# Reading an antibody interface with ribosomal protein bS20

Our target is bS20, a protein of the small ribosomal subunit from Fusobacterium nucleatum subsp. nucleatum.

Target sequence: MANSKSAKKRILVAERNRVRNQAVKTRVKTMAKKVLSTIEVKDVEAAKVALSVAYKEFDKAVSKGILKKNTASRKKARLAAKVNSLVSSL

The binder is an antibody Fv, starting from: VH: QITLKESGPTLVKPTQTLTLTCTFSGFSLSEGGSAFSWIRQPPGKALEWLASIGWSGYLTYNPSLKSRLTVTKDTSKNQVVLTMTNMDPVDTATYYCARIAYRGLAYWGQGTLVTVSS VL: DIQMTQSPSSLSTSVGDRVTITCRASQDISNYLAWYQQKPGKAPKLLIYDATKLQSGVASRFSGSGSGTDFTFTISSLQPEDVATYFCQQHYRARRTFGQGTKLEIK

Predicted complex (target, then binder):
């Protein structure tokens, strides 16, 4: 009897967390994609701005426990390397 | 050697739609990293950027002309296509395509003069 | 929009003279500025990129300087074949904007 009420609460909380986590993951992916799009058209200004926004979204996801710190750091470093190649005009 | 060539009509009547094709040789559109711009120059006037397209199909348009412009690519024909609706005599210009690089615009087509007249 | 304001609009000078053209950006564009030469009926030719760097195959009498908002293009000794229109272009934003051009003629 007590486990039935507790089990229902756990199902509701799990679903709410799944939807929230997916939304945060989707926004991180969207902002990372925007960085890549600005690089395609060689837009130095927009790439710098988009990278800053993407960093903030990665950091938010880590602070909310939705992404692991090491995963976010690797993805941020990869995006930053691509923007730095554009900014250096090599 | 990389070359670009614009093709399309040289005379268009007001209100008609202009379609111009830029054909590339010396590289393939399916290769990553390539991006292109359409640029025009009215006689005796400054160059005006119209639109750019990235290798994945990402597009940017001149905001003042955005409602009139469409850019597409055709990787099988190695072409980028500009469509501009509702042409007006003020749109009379030489139209260029150019390859975007980190070093500005080093590769230009020869240009095609489009006259918009009754 | 990044407006590019070029000066002078036209210039008439003698073979062998030093020519100076300026370009001002409406905002800081770092060194992302190019200079082009355009002869009548021809596509623009890239001369200088990244404000100061000479494009391959371009004569050494052409040079560029500046950063931020104020840029200068120089021909150290004008030659007859340099009669053309010269213009700057920012490559800081995808929306490339161009100076209005400087028409260079020989007296």
């Amino acid at each position: 009897m007590a486990n039935s009420k507790s089990a229902k609460k756990r199902i509701l909380v799990a679903e709410r967390n799944r939807v929230r986590n997916q939304a945060v993951k989707t926004r991180v992916k969207t902002m990372a994609k925007k960085v890549l799009s600005t690089i395609e058209v060689k837009d130095v200004e927009a790439a710098k701005v988009a990278l800053s926004v993407a960093y903030k979204e990665f950091d938010k996801a880590v602070s909310k426990g939705i992404l692991k710190k090491n995963t976010a750091s690797r993805k941020k470093a990869r995006l930053a390397a691509k923007v730095n190649s554009l900014v250096s005009s090599l | 050697q990389i070359t670009l060539k614009e093709s399309g009509p040289t005379l268009v009547k007001p209100t008609q739609t202009l379609t111009l094709t830029c054909t590339f040789s010396g590289f393939s559109l399916s290769e990553g990293g390539s991006a292109f711009s359409w640029i025009r120059q009215p006689p005796g006037k400054a160059l005006e950027w119209l639109a750019s397209i990235g290798w994945s199909g990402y597009l940017t348009y001149n905001p003042s002309l955005k409602s009139r412009l469409t850019v597409t690519k055709d990787t099988s024909k190695n072409q980028v296509v500009l469509t501009m609706t509702n042409m007006d005599p003020v749109d009379t210009a030489t139209y260029y395509c150019a390859r975007i690089a980190y070093r500005g615009l080093a590769y230009w087509g020869q240009g095609t003069l489009v006259t918009v007249s009754s | 929009d990044i407006q590019m304001t070029q000066s002078p609009s036209s210039l008439s000078t003698s073979v062998g003279d030093r020519v100076t053209i300026t370009c001002r950006a409406s905002q800081d564009i770092s060194n992302y500025l190019a200079w082009y030469q355009q002869k009548p009926g021809k596509a623009p030719k890239l001369l200088i990129y990244d404000a100061t760097k000479l494009q391959s195959g371009v004569a050494s009498r052409f040079s560029g300087s500046g950063s931020g908002t104020d840029f200068t293009f120089t021909i150290s000794s004008l030659q007859p074949e340099d009669v053309a229109t010269y213009f700057c272009q920012q490559h800081y934003r995808a929306r490339r904007t161009f100076g209005q051009g400087t028409k260079l003629e020989i007296k």

The site spans two partly helical stretches of the target, K34 to E45 and K82 to the terminal L90. Binder residues carry the prefix VH or VL and are numbered sequentially along each chain. All structures here are computed, so read every effect on binding as a prediction rather than a measurement. Each variant is compared with the parent sequence, the best design up to that point.

## 1. VH G54Y

VH G54, in CDR-H2, just grazes target E40 and V41. How would you characterise binding with tyrosine here?

Severely impaired, in the prediction. The variant cannot be placed on the target with confidence, perhaps because a ring has no room where glycine sits.

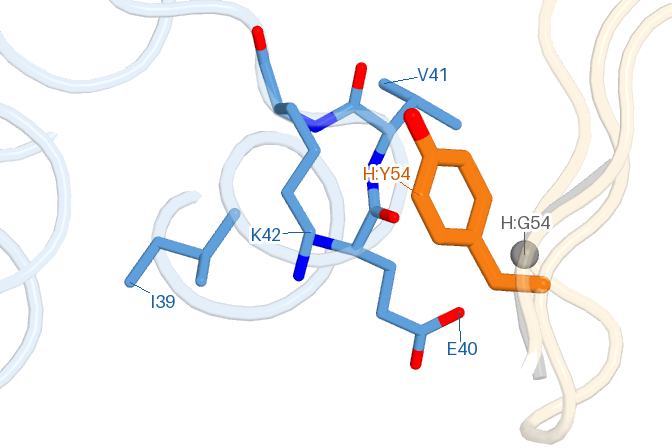
VH G54Y laid onto the parent's pose near target I39, E40, V41 and K42, with the old residue gray, the new orange and the target blue. Only one of the repeated predictions is pictured each time, with dashes for its possible hydrogen bonds; only those that persist from model to model count as bonds in the text.

## 2. VH Y58K

VH Y58, also in CDR-H2, rests against target S37 and V41. Is lysine tolerated without loss of affinity?

No, predicted affinity falls sharply, and no reliable binding arrangement emerges. A flexible, charged chain is probably a poor replacement for a ring covering valine.

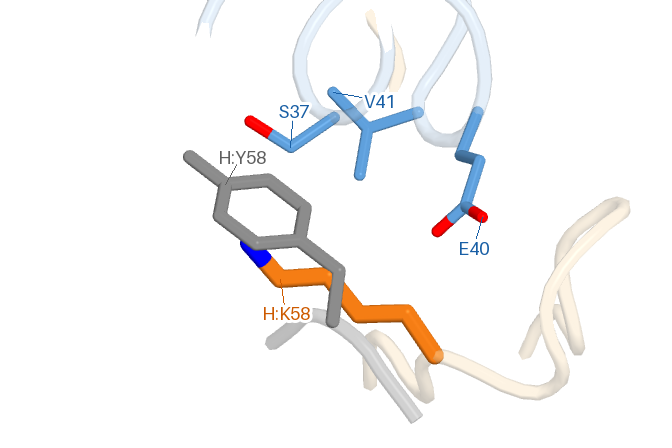
VH Y58K with target S37, E40 and V41.

## 3. VH T60V

Further along CDR-H2, VH T60 only brushes target V41. True or false: would valine cost some binding?

False; predicted binding improves. Valine packs against target V41, and exchanging a hydroxyl for a methyl likely suits that nonpolar neighbour. This variant becomes the parent sequence.

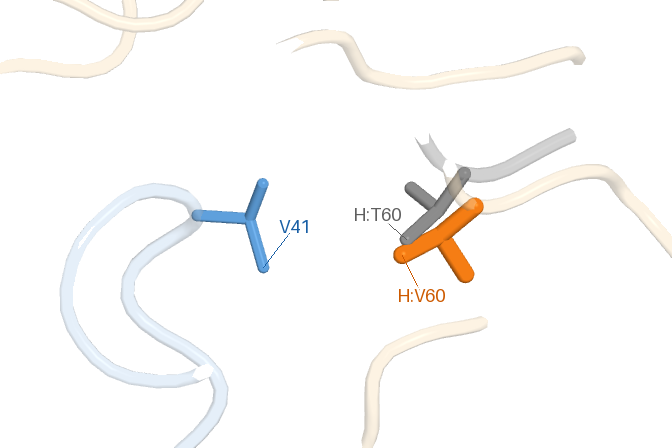
VH T60V beside target V41.

## 4. VH G32E/G104I/L105I

VH G32 in CDR-H1 and VH G104 and L105 in CDR-H3 make no lasting target contact. What happens to binding with VH G32E/G104I/L105I?

It is predicted to improve, and all three carry forward. VH E32 forms a salt bridge with target K82, while neither isoleucine engages the target. VH A35 now packs against target K42, and VH Y102 against target L90. Charge pairing or loop reshaping could be responsible; we cannot separate them.

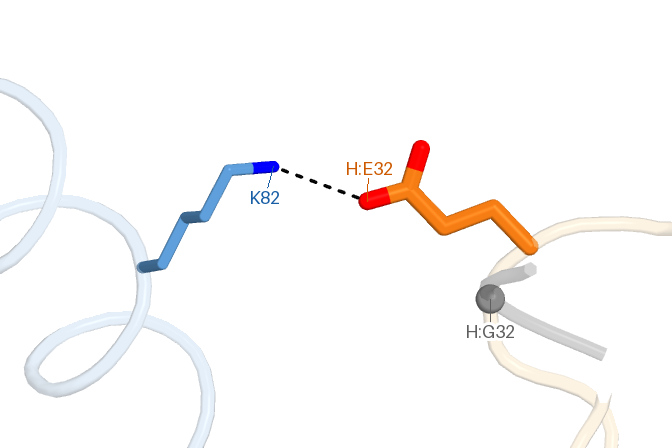
VH G32E beside target K82.

## 5. VL N31K/R95S

VL N31 in CDR-L1 skims target S89, and VL R95 in CDR-L3 has no stable partner on the target. How would you describe the effect of VL N31K/R95S?

Improved binding, as modelled, so this becomes the parent sequence. VL K31 hydrogen-bonds to target S89 and the V87 backbone, while VL S95 remains unengaged. VH R103 gains packing against target L86, and VL Y32 against target V87. Lysine's reach plausibly helps, though neither substitution is tested alone.

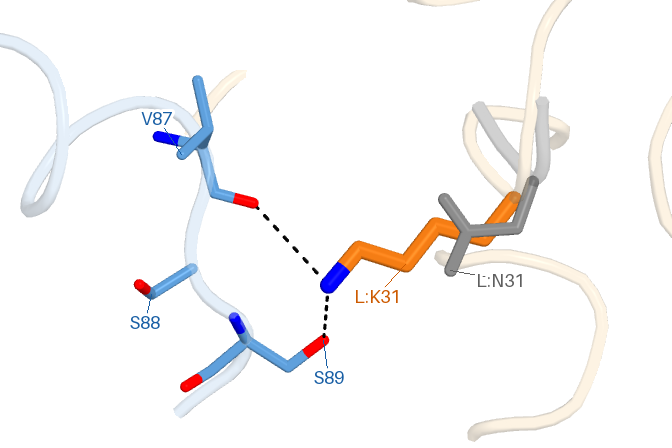
VL N31K with target V87, S88 and S89.

## 6. VL R96E

VL R96, in CDR-L3, hydrogen-bonds to the backbone of target K42. Can glutamate replace it with affinity intact?

No, predicted affinity drops. That bond disappears, as does the bridge from VH E32 to target K82. Glutamate cannot donate a hydrogen bond to a backbone carbonyl, which may explain the loss.

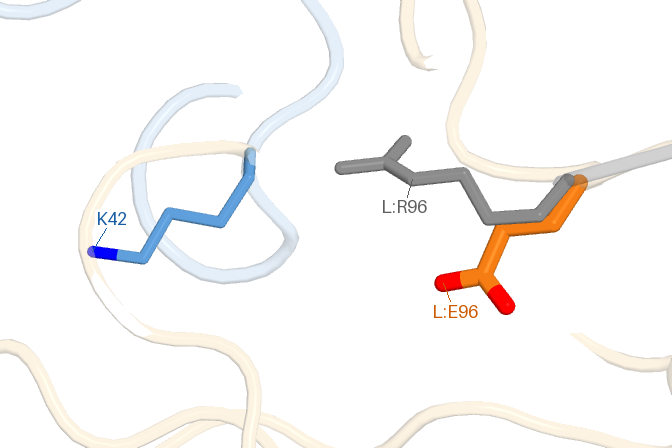
VL R96E beside target K42.

## 7. VL D50S/R96S

VL D50, in CDR-L2, hydrogen-bonds to target S89, and VL R96 to the target K42 backbone. True or false: would two serines weaken binding?

True, and the predicted loss is large. Both bonds vanish, leaving VL S50 just brushing target L90. VL Y49 gains packing there, but VH contacts with target K42, K82 and L90 are lost. Serine may be too short to sustain either bond.

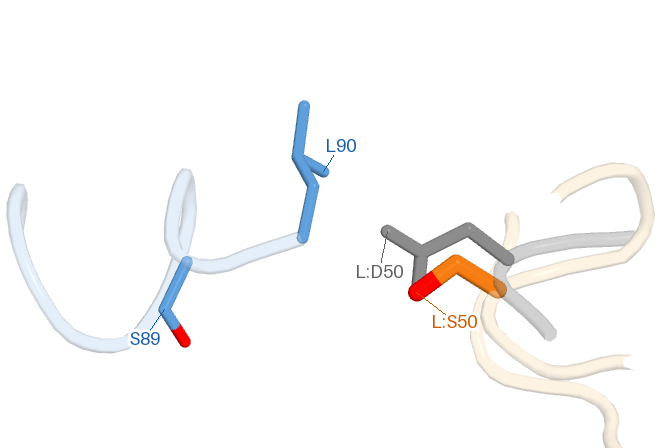
VL D50S with target S89 and L90.

## 8. VL Y92T/R93G

In CDR-L3, VL Y92 holds target V44 and E45 through packing and backbone hydrogen bonds, while VL R93 lies against target E45 in a salt bridge. What happens with VL Y92T/R93G?

Modelled binding gets much weaker. The backbone bonds survive, but the packing and bridge go. Elsewhere, VL K53 gains a bond to target S89, while links to target K82 and the V87 backbone are lost. Backbone pairing alone seems insufficient.

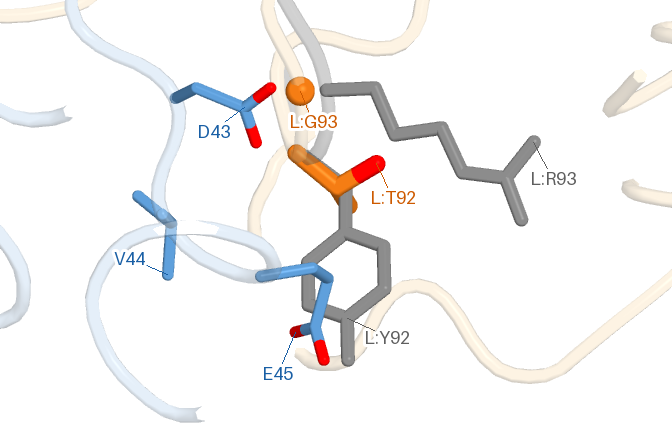
VL Y92T/R93G with target D43, V44 and E45.

## 9. VL Y49L/Y92V/A94I

Framework residue VL Y49 grazes target L90, VL Y92 covers target V44 and E45, and VL A94 meets target V41 and D43. How would you characterise VL Y49L/Y92V/A94I?

Predicted binding is greatly impaired. VL L49 loses touch with the target, and VL V92 keeps its backbone bonds but packs only against target V44. VL I94 retains alanine's contacts. The bridge to target K82 goes, as does VL Y32's packing against target V87. Losing the VL Y92 ring is a plausible but unisolated cause.

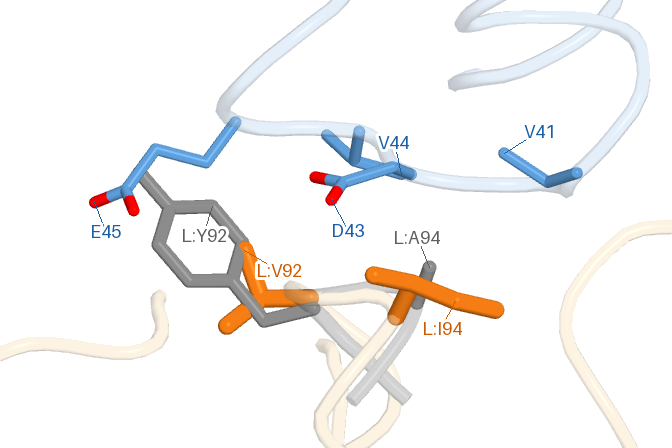
VL Y92V/A94I with target V41, D43, V44 and E45.

## 10. VL D50R

Return to VL D50 and its hydrogen bond to target S89. Is arginine tolerated?

No, much of the computed affinity is lost. Arginine bonds to the backbone of target S88 and L90, and joins VH R103 and VL Y32 against the latter. Yet the bond to target S89 goes, along with contacts from VH E32, A35 and Y102. The long, oppositely charged chain may displace the target's tail.

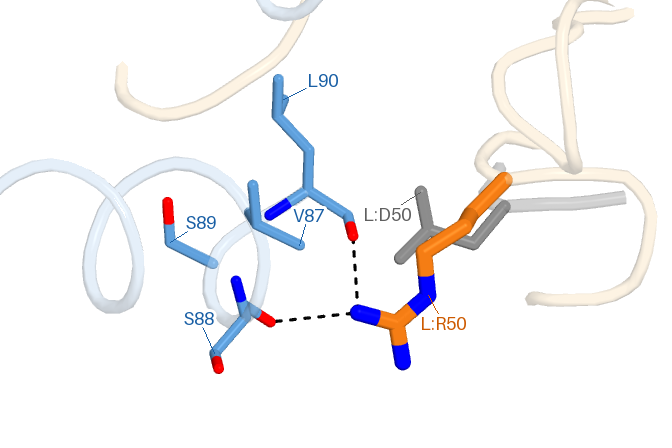
VL D50R with target V87, S88, S89 and L90.

## 11. VL Q27K

VL Q27, in CDR-L1, hydrogen-bonds to target E45. True or false: would lysine cost binding?

False; predicted binding is about the same. The hydrogen bond becomes a salt bridge, perhaps adding little because VL R93 already pairs with that glutamate. The parent sequence stays.

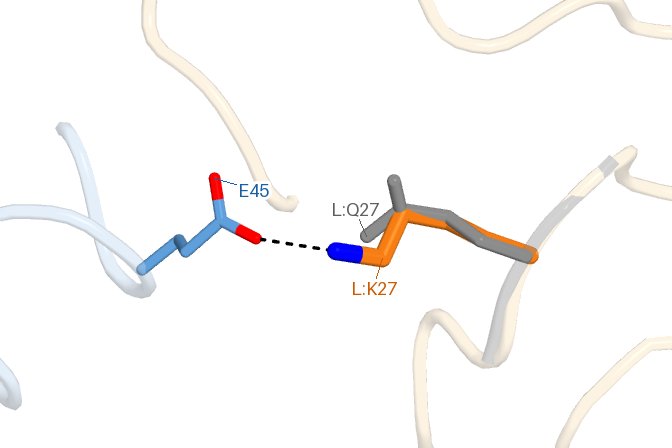
VL Q27K beside target E45.

## 12. VH W55K/V60L/R103Y

In CDR-H2, VH W55 packs and bonds with target E40, and VH V60 meets target V41. In CDR-H3, VH R103 rests on target L86 and bonds to the L86 and S88 backbone. What follows from VH W55K/V60L/R103Y?

Binding is predicted to be far weaker. VH K55 scarcely reaches target E40, while VH L60 preserves its packing. VH Y103 lies against target V44, L86 and V87 without arginine's bonds. VL K31's bonds and the bridge to target K82 also disappear. Losing either the tryptophan or the arginine could contribute.

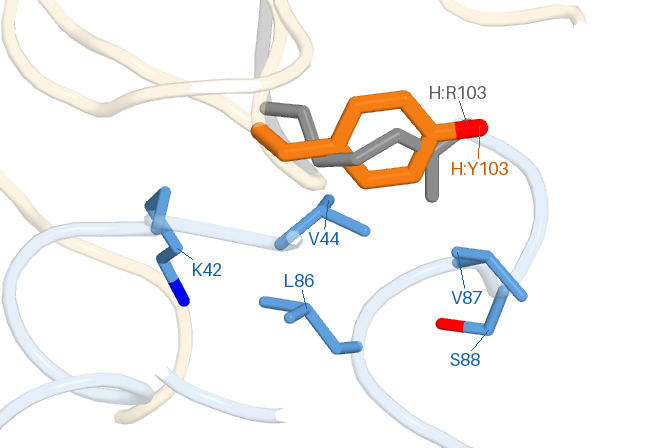
VH R103Y with target K42, V44, L86, V87 and S88.

## 13. VH W55N/VL R96E

VH W55 covers target E40, and VL R96 bonds to the target K42 backbone. How would you describe binding after VH W55N/VL R96E?

Heavily impaired, by prediction. VH N55 keeps the backbone bond to target E40 but not the packing, VL E96 disengages, and the bridge to target K82 breaks. Since VL R96E alone costs less, tryptophan's broad surface probably matters.

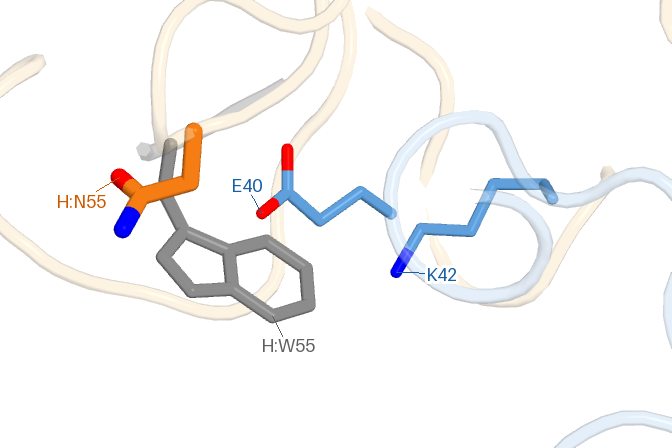
VH W55N with target E40 and K42.

## 14. VL Y32F

VL Y32, in CDR-L1, packs against target V44 and V87 and hydrogen-bonds to the latter's backbone. Is phenylalanine tolerated?

Yes, with expected affinity roughly unchanged; the parent sequence stays. The packing persists without the bond, suggesting that the ring does most of the work. VH Y58 gains a backbone bond to target E40. The bridge to target K82 breaks here too, so its loss alone is unlikely to explain the earlier declines.

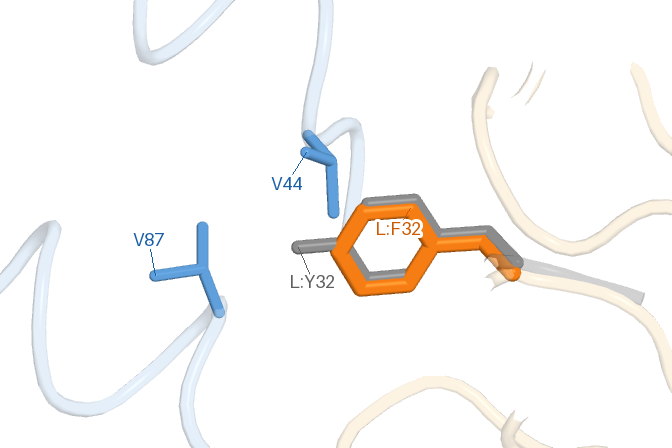
VL Y32F with target V44 and V87.

## 15. VH Y102G/VL K31N/VL T52S

VH Y102 in CDR-H3 leans on target L90, VL K31 bonds to target V87 and S89, and VL T52 in CDR-L2 makes no consistent contact. What happens with VH Y102G and VL K31N/T52S?

Predicted binding gets weaker. VH G102 merely grazes target K42, and neither VL N31 nor VL S52 engages. VH Y58 gains a bond to target E40, but VH R103, VL Y32 and VL D50 each lose a contact near the target's end. The hold on that tail appears to loosen collectively.

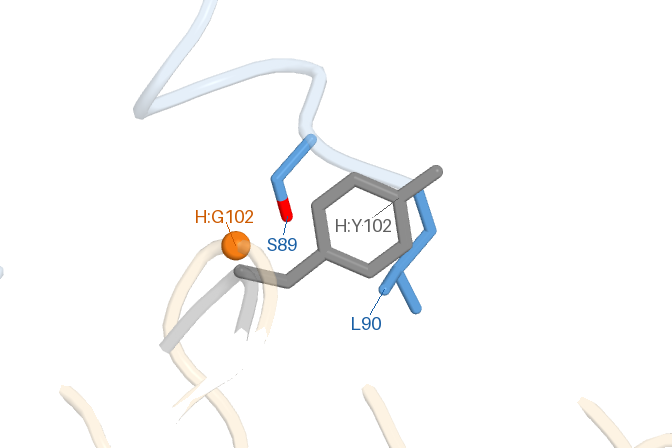
VH Y102G with target S89 and L90.

## What does this target want?

The best design is variant 5, carrying VH G32E/T60V/G104I/L105I and VL N31K/R95S. It is predicted to bind far better than the start, with a confidently modelled interface.

Final sequence: VH: QITLKESGPTLVKPTQTLTLTCTFSGFSLSEEGSAFSWIRQPPGKALEWLASIGWSGYLVYNPSLKSRLTVTKDTSKNQVVLTMTNMDPVDTATYYCARIAYRIIAYWGQGTLVTVSS VL: DIQMTQSPSSLSTSVGDRVTITCRASQDISKYLAWYQQKPGKAPKLLIYDATKLQSGVASRFSGSGSGTDFTFTISSLQPEDVATYFCQQHYRASRTFGQGTKLEIK

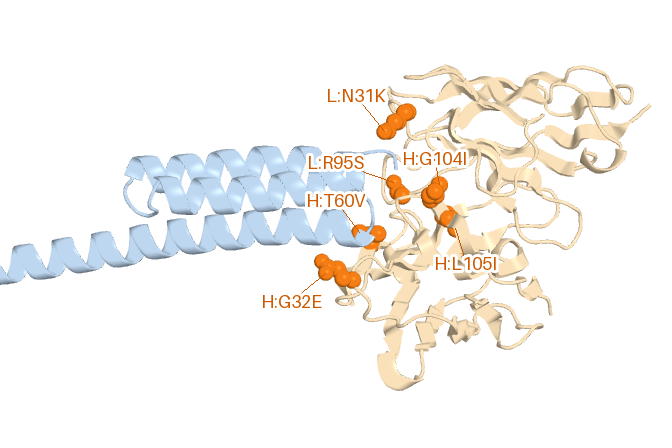
The final complex, with the target pale blue, the binder pale orange and side chains that differ from the start as orange spheres.

Along target S37 to E45, the predictions favor aromatic cover from VH W55, VH Y58 and probably VL Y92, with nonpolar valine at VH 60. They also favor arginine at VL 96 for the target K42 backbone and, less certainly, at VL 93 for target E45.

At the target's tail, they favor aspartate at VL 50 and accept either tyrosine or phenylalanine at VL 32. Long hydrogen-bond donors at VL 31 and VH 103, and a ring at VH 102, have support only from combined substitutions.

They argue against a bulky ring at VH 54, lysine at VH 58, and charge reversal at VL 50 or VL 96.